Student: The target is a YxeA family protein from Bacillales: MKKKIGWIIATSTALIAAAPLYYFITLSLYEPSEDLYHFPVPTHAKLVGDNEHGHQYDWSRASEENGIPYGFEMVLKANGWEKGEREGASVYYTKGDHTIDLMSTSKHLDILRVDR

The starting design is a 79-residue minibinder: SEEAKNELRGMMYHLFLMFKEENAGKGKSAKEIMKEAVKEVKKQAPEELHPLIDEIDRKAQQSPGSPRSILNIIAKVLQ

This is the structural model for those sequences.
Amino acid sequence: MKKKIGWIIATSTALIAAAPLYYFITLSLYEPSEDLYHFPVPTHAKLVGDNEHGHQYDWSRASEENGIPYGFEMVLKANGWEKGEREGASVYYTKGDHTIDLMSTSKHLDILRVDR
Amino acid sequence: SEEAKNELRGMMYHLFLMFKEENAGKGKSAKEIMKEAVKEVKKQAPEELHPLIDEIDRKAQQSPGSPRSILNIIAKVLQ
Repeated sequence: MKKKIGWIIATSTALIAAAPLYYFITLSLYEPSEDLYHFPVPTHAKLVGDNEHGHQYDWSRASEENGIPYGFEMVLKANGWEKGEREGASVYYTKGDHTIDLMSTSKHLDILRVDR
Repeated sequence: SEEAKNELRGMMYHLFLMFKEENAGKGKSAKEIMKEAVKEVKKQAPEELHPLIDEIDRKAQQSPGSPRSILNIIAKVLQ
């Protein structure tokens, strides 16, 4: 009976520990963009447009149907960005007085600053 | 090509948002602003892209007409 209890504790402990490891690894995949109010941007996204309205990226994990990966949403929340309503490919994220329009389409991200 | 789509996407966002700012408080709808932006985009874009630009404009005119919906249509058609 002691072996069964020890196995249950070991497996439960391993499952609890997996969440912090996933969180830490996921954080390393994103970095803040200074021009976008420190909005997290995937480290592997390739900047292909930069103008007064925002940034555009080629990123293989971007999709309209599935939106952004859960890890990206987690990093956004961890950095204080509150998810707003989705309209098609567009989701607004707010932090303080700043609003970002994140548009995820097939292998492309538009991250636009929203003016009032 | 992907590069051409990226350039058109940036041009359309810029011209639409610039005209929206220039017409702030003048009572023009986002749909009217989009029509003016499309005219300017077509002056700068190669003719082979004009049918695509016209498709974007057509869908924008059939949209709810908010600036957000128009930007969304640009992104979706050019994906």

Where do they meet?

Tutor: Mostly on the target's strands. Binder helix 1 lies by target H53, H108 and D110, while helix 4 and the tail reach target E64, E85 to Y92, M103 and T105. Every structure and change in binding here is predicted, not measured. Each variant is compared with the parent, the best design so far.

Student: Binder Y13 hydrogen-bonds to target D110, binder N72 to the target's backbone, and binder K76 pairs with target E64. Can Y13F/N72E/K76E out-bind the parent?

Tutor: No, it is predicted to fall far short, with no reliable pose. The new glutamates may repel target E64 and E87, but no swap is isolated.

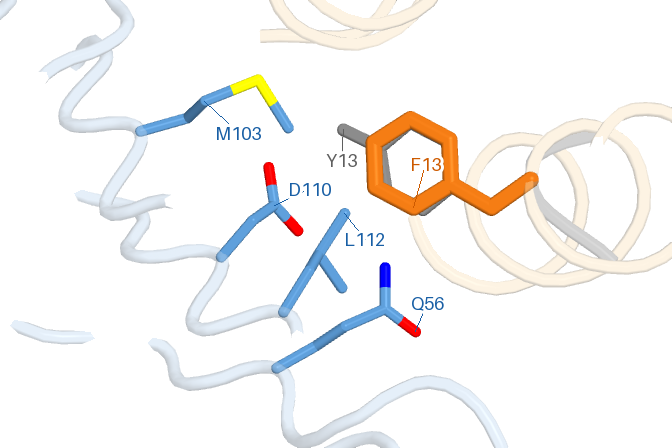
Y13F on the parent's pose, with the old side chain gray, the new orange, and target Q56, M103, D110 and L112 blue. Each close-up shows one of several predicted models, with close polar atoms joined by dashes; a bond that most other predictions lack is treated as absent in the text.

Student: Binder R9 rests against target H108 and hydrogen-bonds to it. What's the likely effect of R9M?

Tutor: Likely a large loss in binding, with no dependable placement. Methionine is long but lacks arginine's charged, hydrogen-bonding tip, which probably matters here.

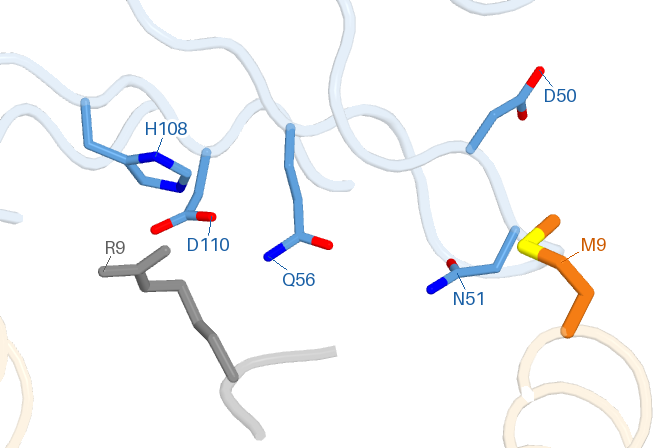
R9M on the parent's pose, near target H108 and D110.

Student: N6S/R9V/N72S changes two of those contacts, plus binder N6, which grazes target H108. Does it help or harm?

Tutor: It harms predicted binding badly and leaves the pose uncertain. Losing binder R9 could be enough, though the serines may contribute.

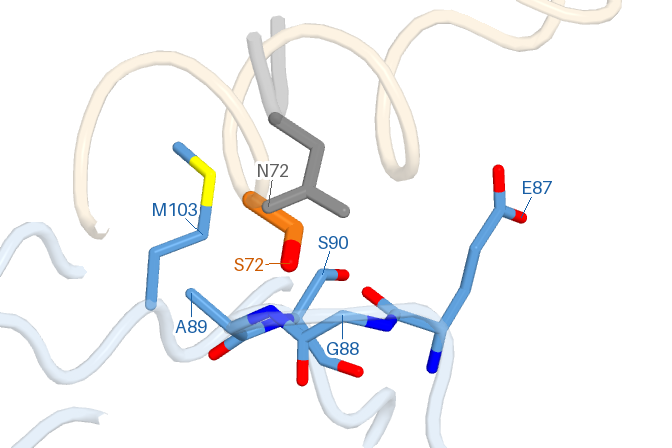
N72S on the parent's pose, near target E87 and A89.

Student: Binder S69 only brushes target E87. Can R9L/S69R/N72H beat the parent?

Tutor: No, it ranks far lower in the predictions, without a settled pose. Binder R9 is missing again, so the other swaps are hard to judge.

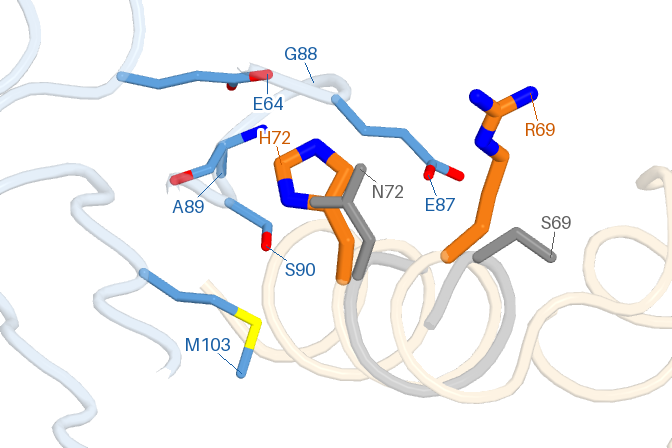
N72H and S69R on the parent's pose, near target E87 and G88.

Student: Binder H14 touches and hydrogen-bonds to target H53. What should H14F do?

Tutor: Likely weaken binding sharply, and no clear pose emerges. Phenylalanine keeps a ring, so its extra bulk or lack of polar nitrogens may be the trouble.

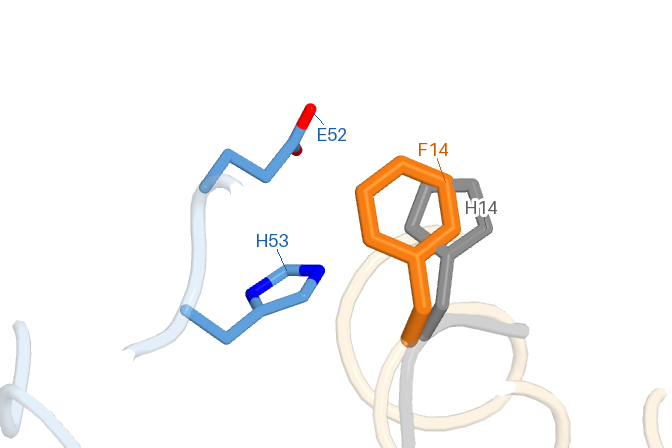
H14F on the parent's pose, near target E52 and H53.

Student: Tell me plainly whether R9T, at the contact with target H108, helps or harms.

Tutor: It harms predicted binding greatly, with no trustworthy pose. Threonine is polar but short, suggesting that this position needs reach and charge.

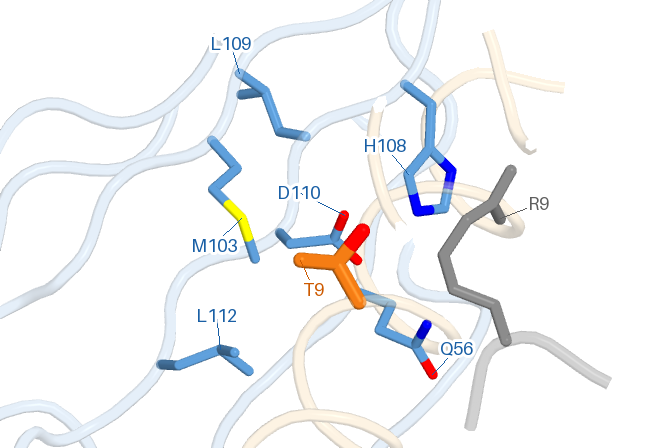
R9T on the parent's pose, near target H108 and D110.

Student: Binder R68 forms a salt bridge with target E87, lies against target Y92 and hydrogen-bonds to target E85 and S90. Can Y13Q/R68L/K76I out-bind the parent?

Tutor: No, it is computed to fall far short, its placement unclear. Removing two salt bridges is a plausible cause, though three contacts change together.

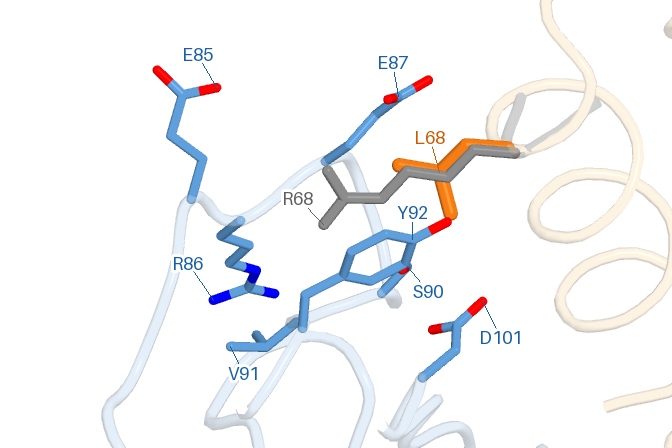
R68L on the parent's pose, near target E87, S90 and Y92.

Student: What's the likely effect of Y13T/H14T/R68W, at the contacts with target D110, H53 and E87?

Tutor: Likely a heavy loss, with no convincing pose. Tryptophan probably cannot reproduce arginine's polar network, and the threonines may also cost something.

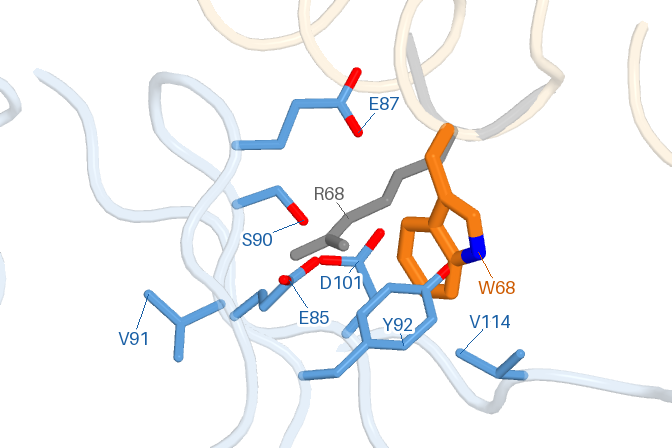
R68W on the parent's pose, near target E87 and Y92.

Student: Binder P64 sits in a loop, with no lasting target contact. Does P64G help or harm?

Tutor: It harms predicted binding severely, and the pose is unresolved. Contacts don't explain this; glycine may loosen a loop that positions helix 4.

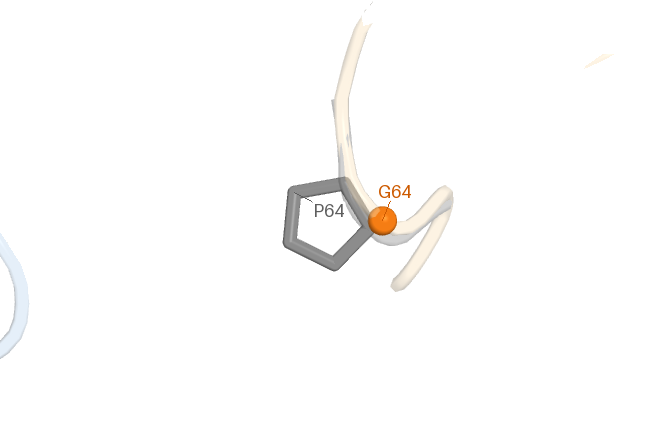
P64G on the parent's pose, with no target residue close enough to draw.

Student: Binder K76 makes that salt bridge to target E64. Can K76R out-bind the parent?

Tutor: Yes, by a wide predicted margin, and it becomes the parent. Arginine keeps the bridge and also lies against target A89. Its broad, flat tip probably spans the two target loops better.

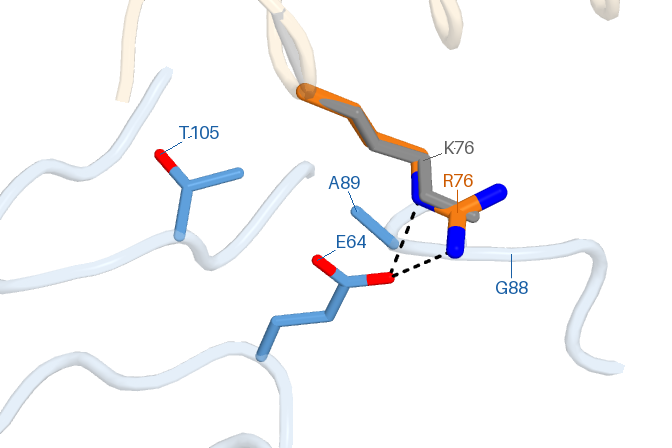
K76R beside target E64, G88, A89 and T105.

Student: Binder A30 and V41 in helix 2, and I73 in helix 4, have no regular target contact. What might A30P/V41A/I73V do?

Tutor: Likely improve binding, and all three carry forward. The new residues don't engage the target either, so contacts offer no explanation. The binder's own packing may shift.

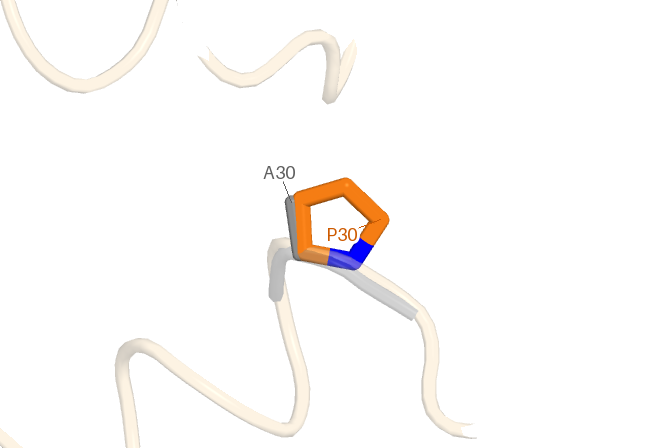
A30P, with no target residue close enough to draw.

Student: Binder A24 is a loop residue off the interface. Does A24K help or harm?

Tutor: Neither, really: predicted binding is about the same, so the parent stays. Lysine finds no steady partner on the target either.

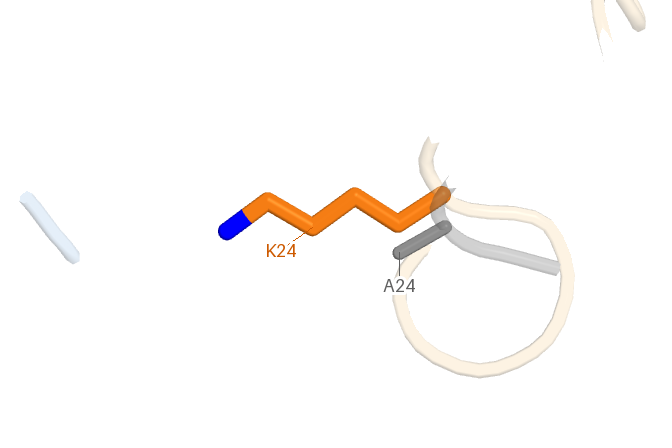
A24K, with no target residue close enough to draw.

Student: Binder N6 now touches target V48, binder S69 skims target E87, and binder Q79 hydrogen-bonds to target E64 and the S106 backbone. Can N6K/S69H/Q79L beat the parent?

Tutor: No, it is expected to bind far worse, with no firm pose. Leucine cannot make glutamine's side-chain hydrogen bonds, one possible cause among the three swaps.

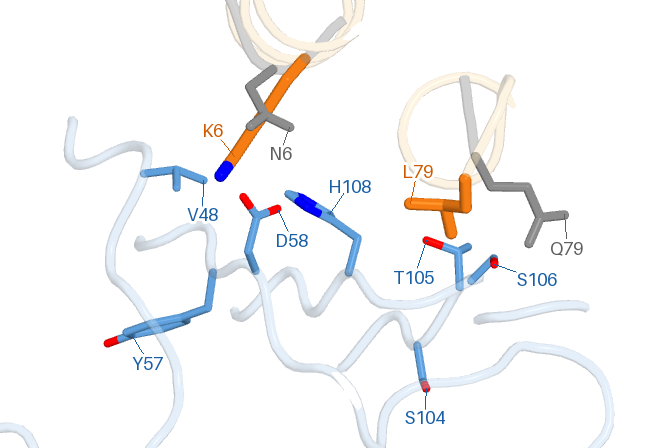
Q79L and N6K on the parent's pose, near target V48, T105 and S106.

Student: Binder Y13 lies against target Q56, M103 and L112 while bonding to target D110. Binder L15 and A37 are off the interface. What's the likely effect of Y13L/L15K/A37V?

Tutor: Likely a gain in binding, and this becomes the parent. Binder L13 only grazes the target, but its neighbours rearrange. Binder N6 leaves target V48 to hydrogen-bond with target H108, binder R9 moves its hydrogen bond from target H108 to T105, and binder H14 loses its bond to target H53. Perhaps helix 1 settles more comfortably, though no single swap earns the credit.

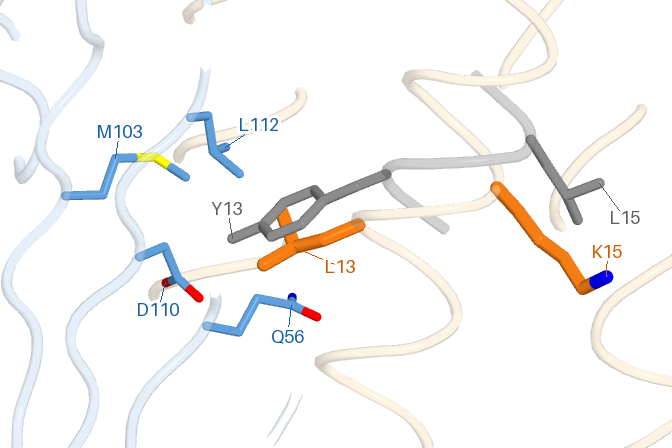
Y13L and L15K, with target Q56, M103, D110 and L112.

Student: Binder N6, E21 and Q79 hydrogen-bond to target H108, H53 and E64, respectively. Does N6S/E21N/Q79N help or harm?

Tutor: It greatly harms predicted binding. Binder S6 and N21 hardly reach the target, and binder N79 bonds to target T105 and S106 but misses E64. The backbone bonds from binder G10 and A75 to target Q56 and T105 also vanish. All three side chains are shorter, so lost reach is a reasonable explanation.

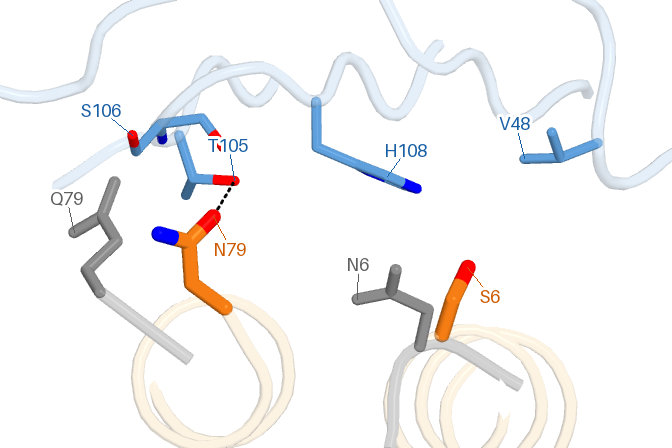
Q79N and N6S near target V48, T105, S106 and H108, with the parent laid onto the variant's pose.

Student: Binder L17 nestles against target H53 and L112, and binder M18 skims target E52 and H53. Can L17Q/M18Y/Q79R, which also alters the tail contact, out-bind the parent?

Tutor: No, it is predicted to fall far short, with no reliable placement. Glutamine may spoil a nonpolar contact, or the larger residues may crowd the site.

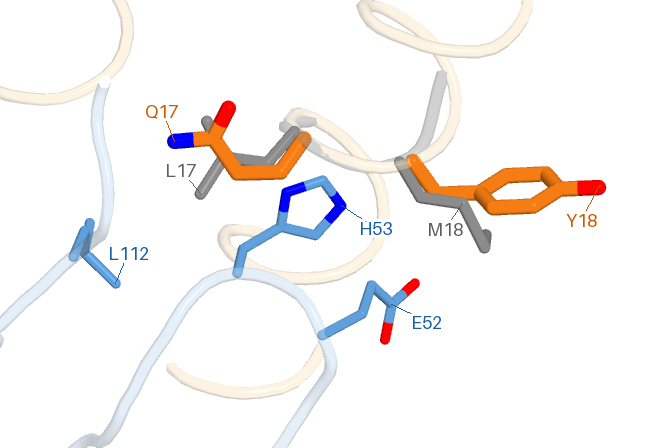
L17Q and M18Y on the parent's pose, near target E52, H53 and L112.

Student: Binder R68 still holds target E85, E87, S90 and Y92. What should R68S alone do?

Tutor: Likely cause a large loss in binding, leaving the pose in doubt. Serine is short and uncharged, so it presumably forfeits that whole network.

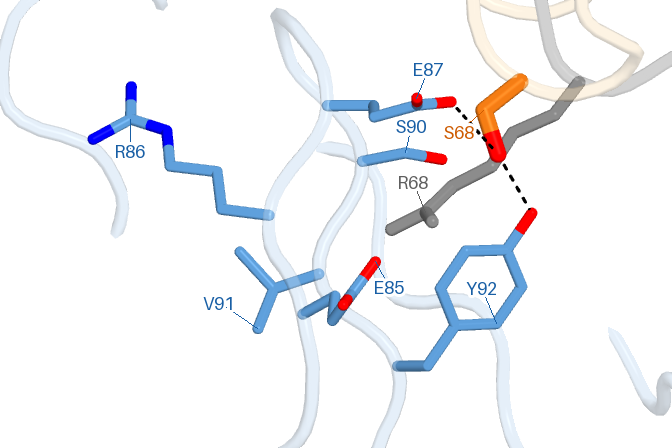
R68S near target E85, E87, S90 and Y92.

Student: Binder N72 hydrogen-bonds to the backbone of target E87 and A89. Tell me plainly whether N72Y helps or harms.

Tutor: It harms predicted binding badly, and no credible pose results. Tyrosine is probably too bulky where a small amide fits against the backbone.

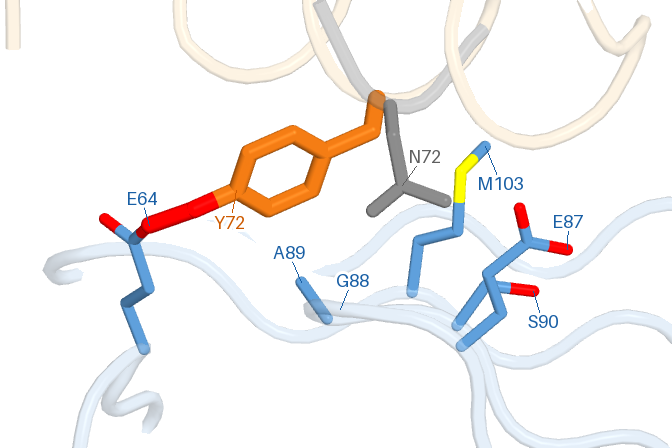
N72Y near target E87, G88 and A89.

Student: Which design is best overall?

Tutor: The one carrying Y13L/L15K/A30P/A37V/V41A/I73V/K76R, with a confidently modelled interface and far better predicted binding than the start: SEEAKNELRGMMLHKFLMFKEENAGKGKSPKEIMKEVVKEAKKQAPEELHPLIDEIDRKAQQSPGSPRSILNVIARVLQ

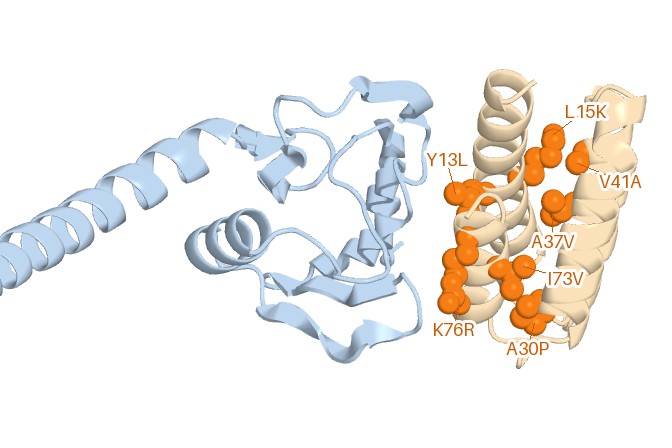
The final complex, with the target pale blue, the binder pale orange and side chains that differ from the start as orange spheres.

Student: So what does this target want from a binder?

Tutor: The predictions favor arginines at binder positions 9, 68 and 76, paired with target D110, E87 and E64. They also favor a small amide at 72 against the target's backbone, a polar ring at 14 beside target N51 and E52, and proline over glycine at binder 64. Single swaps support each choice.

Grouped swaps suggest, less firmly, keeping the hydrogen-bonding reach of binder N6, E21 and Q79, and nonpolar L17 against target L112. Binder L71 and A75 cover target M103 but are untested, while position 13 need not be tyrosine. The predictions argue against stripping charge from the arginines, shortening the polar contacts together, or putting bulk at 72.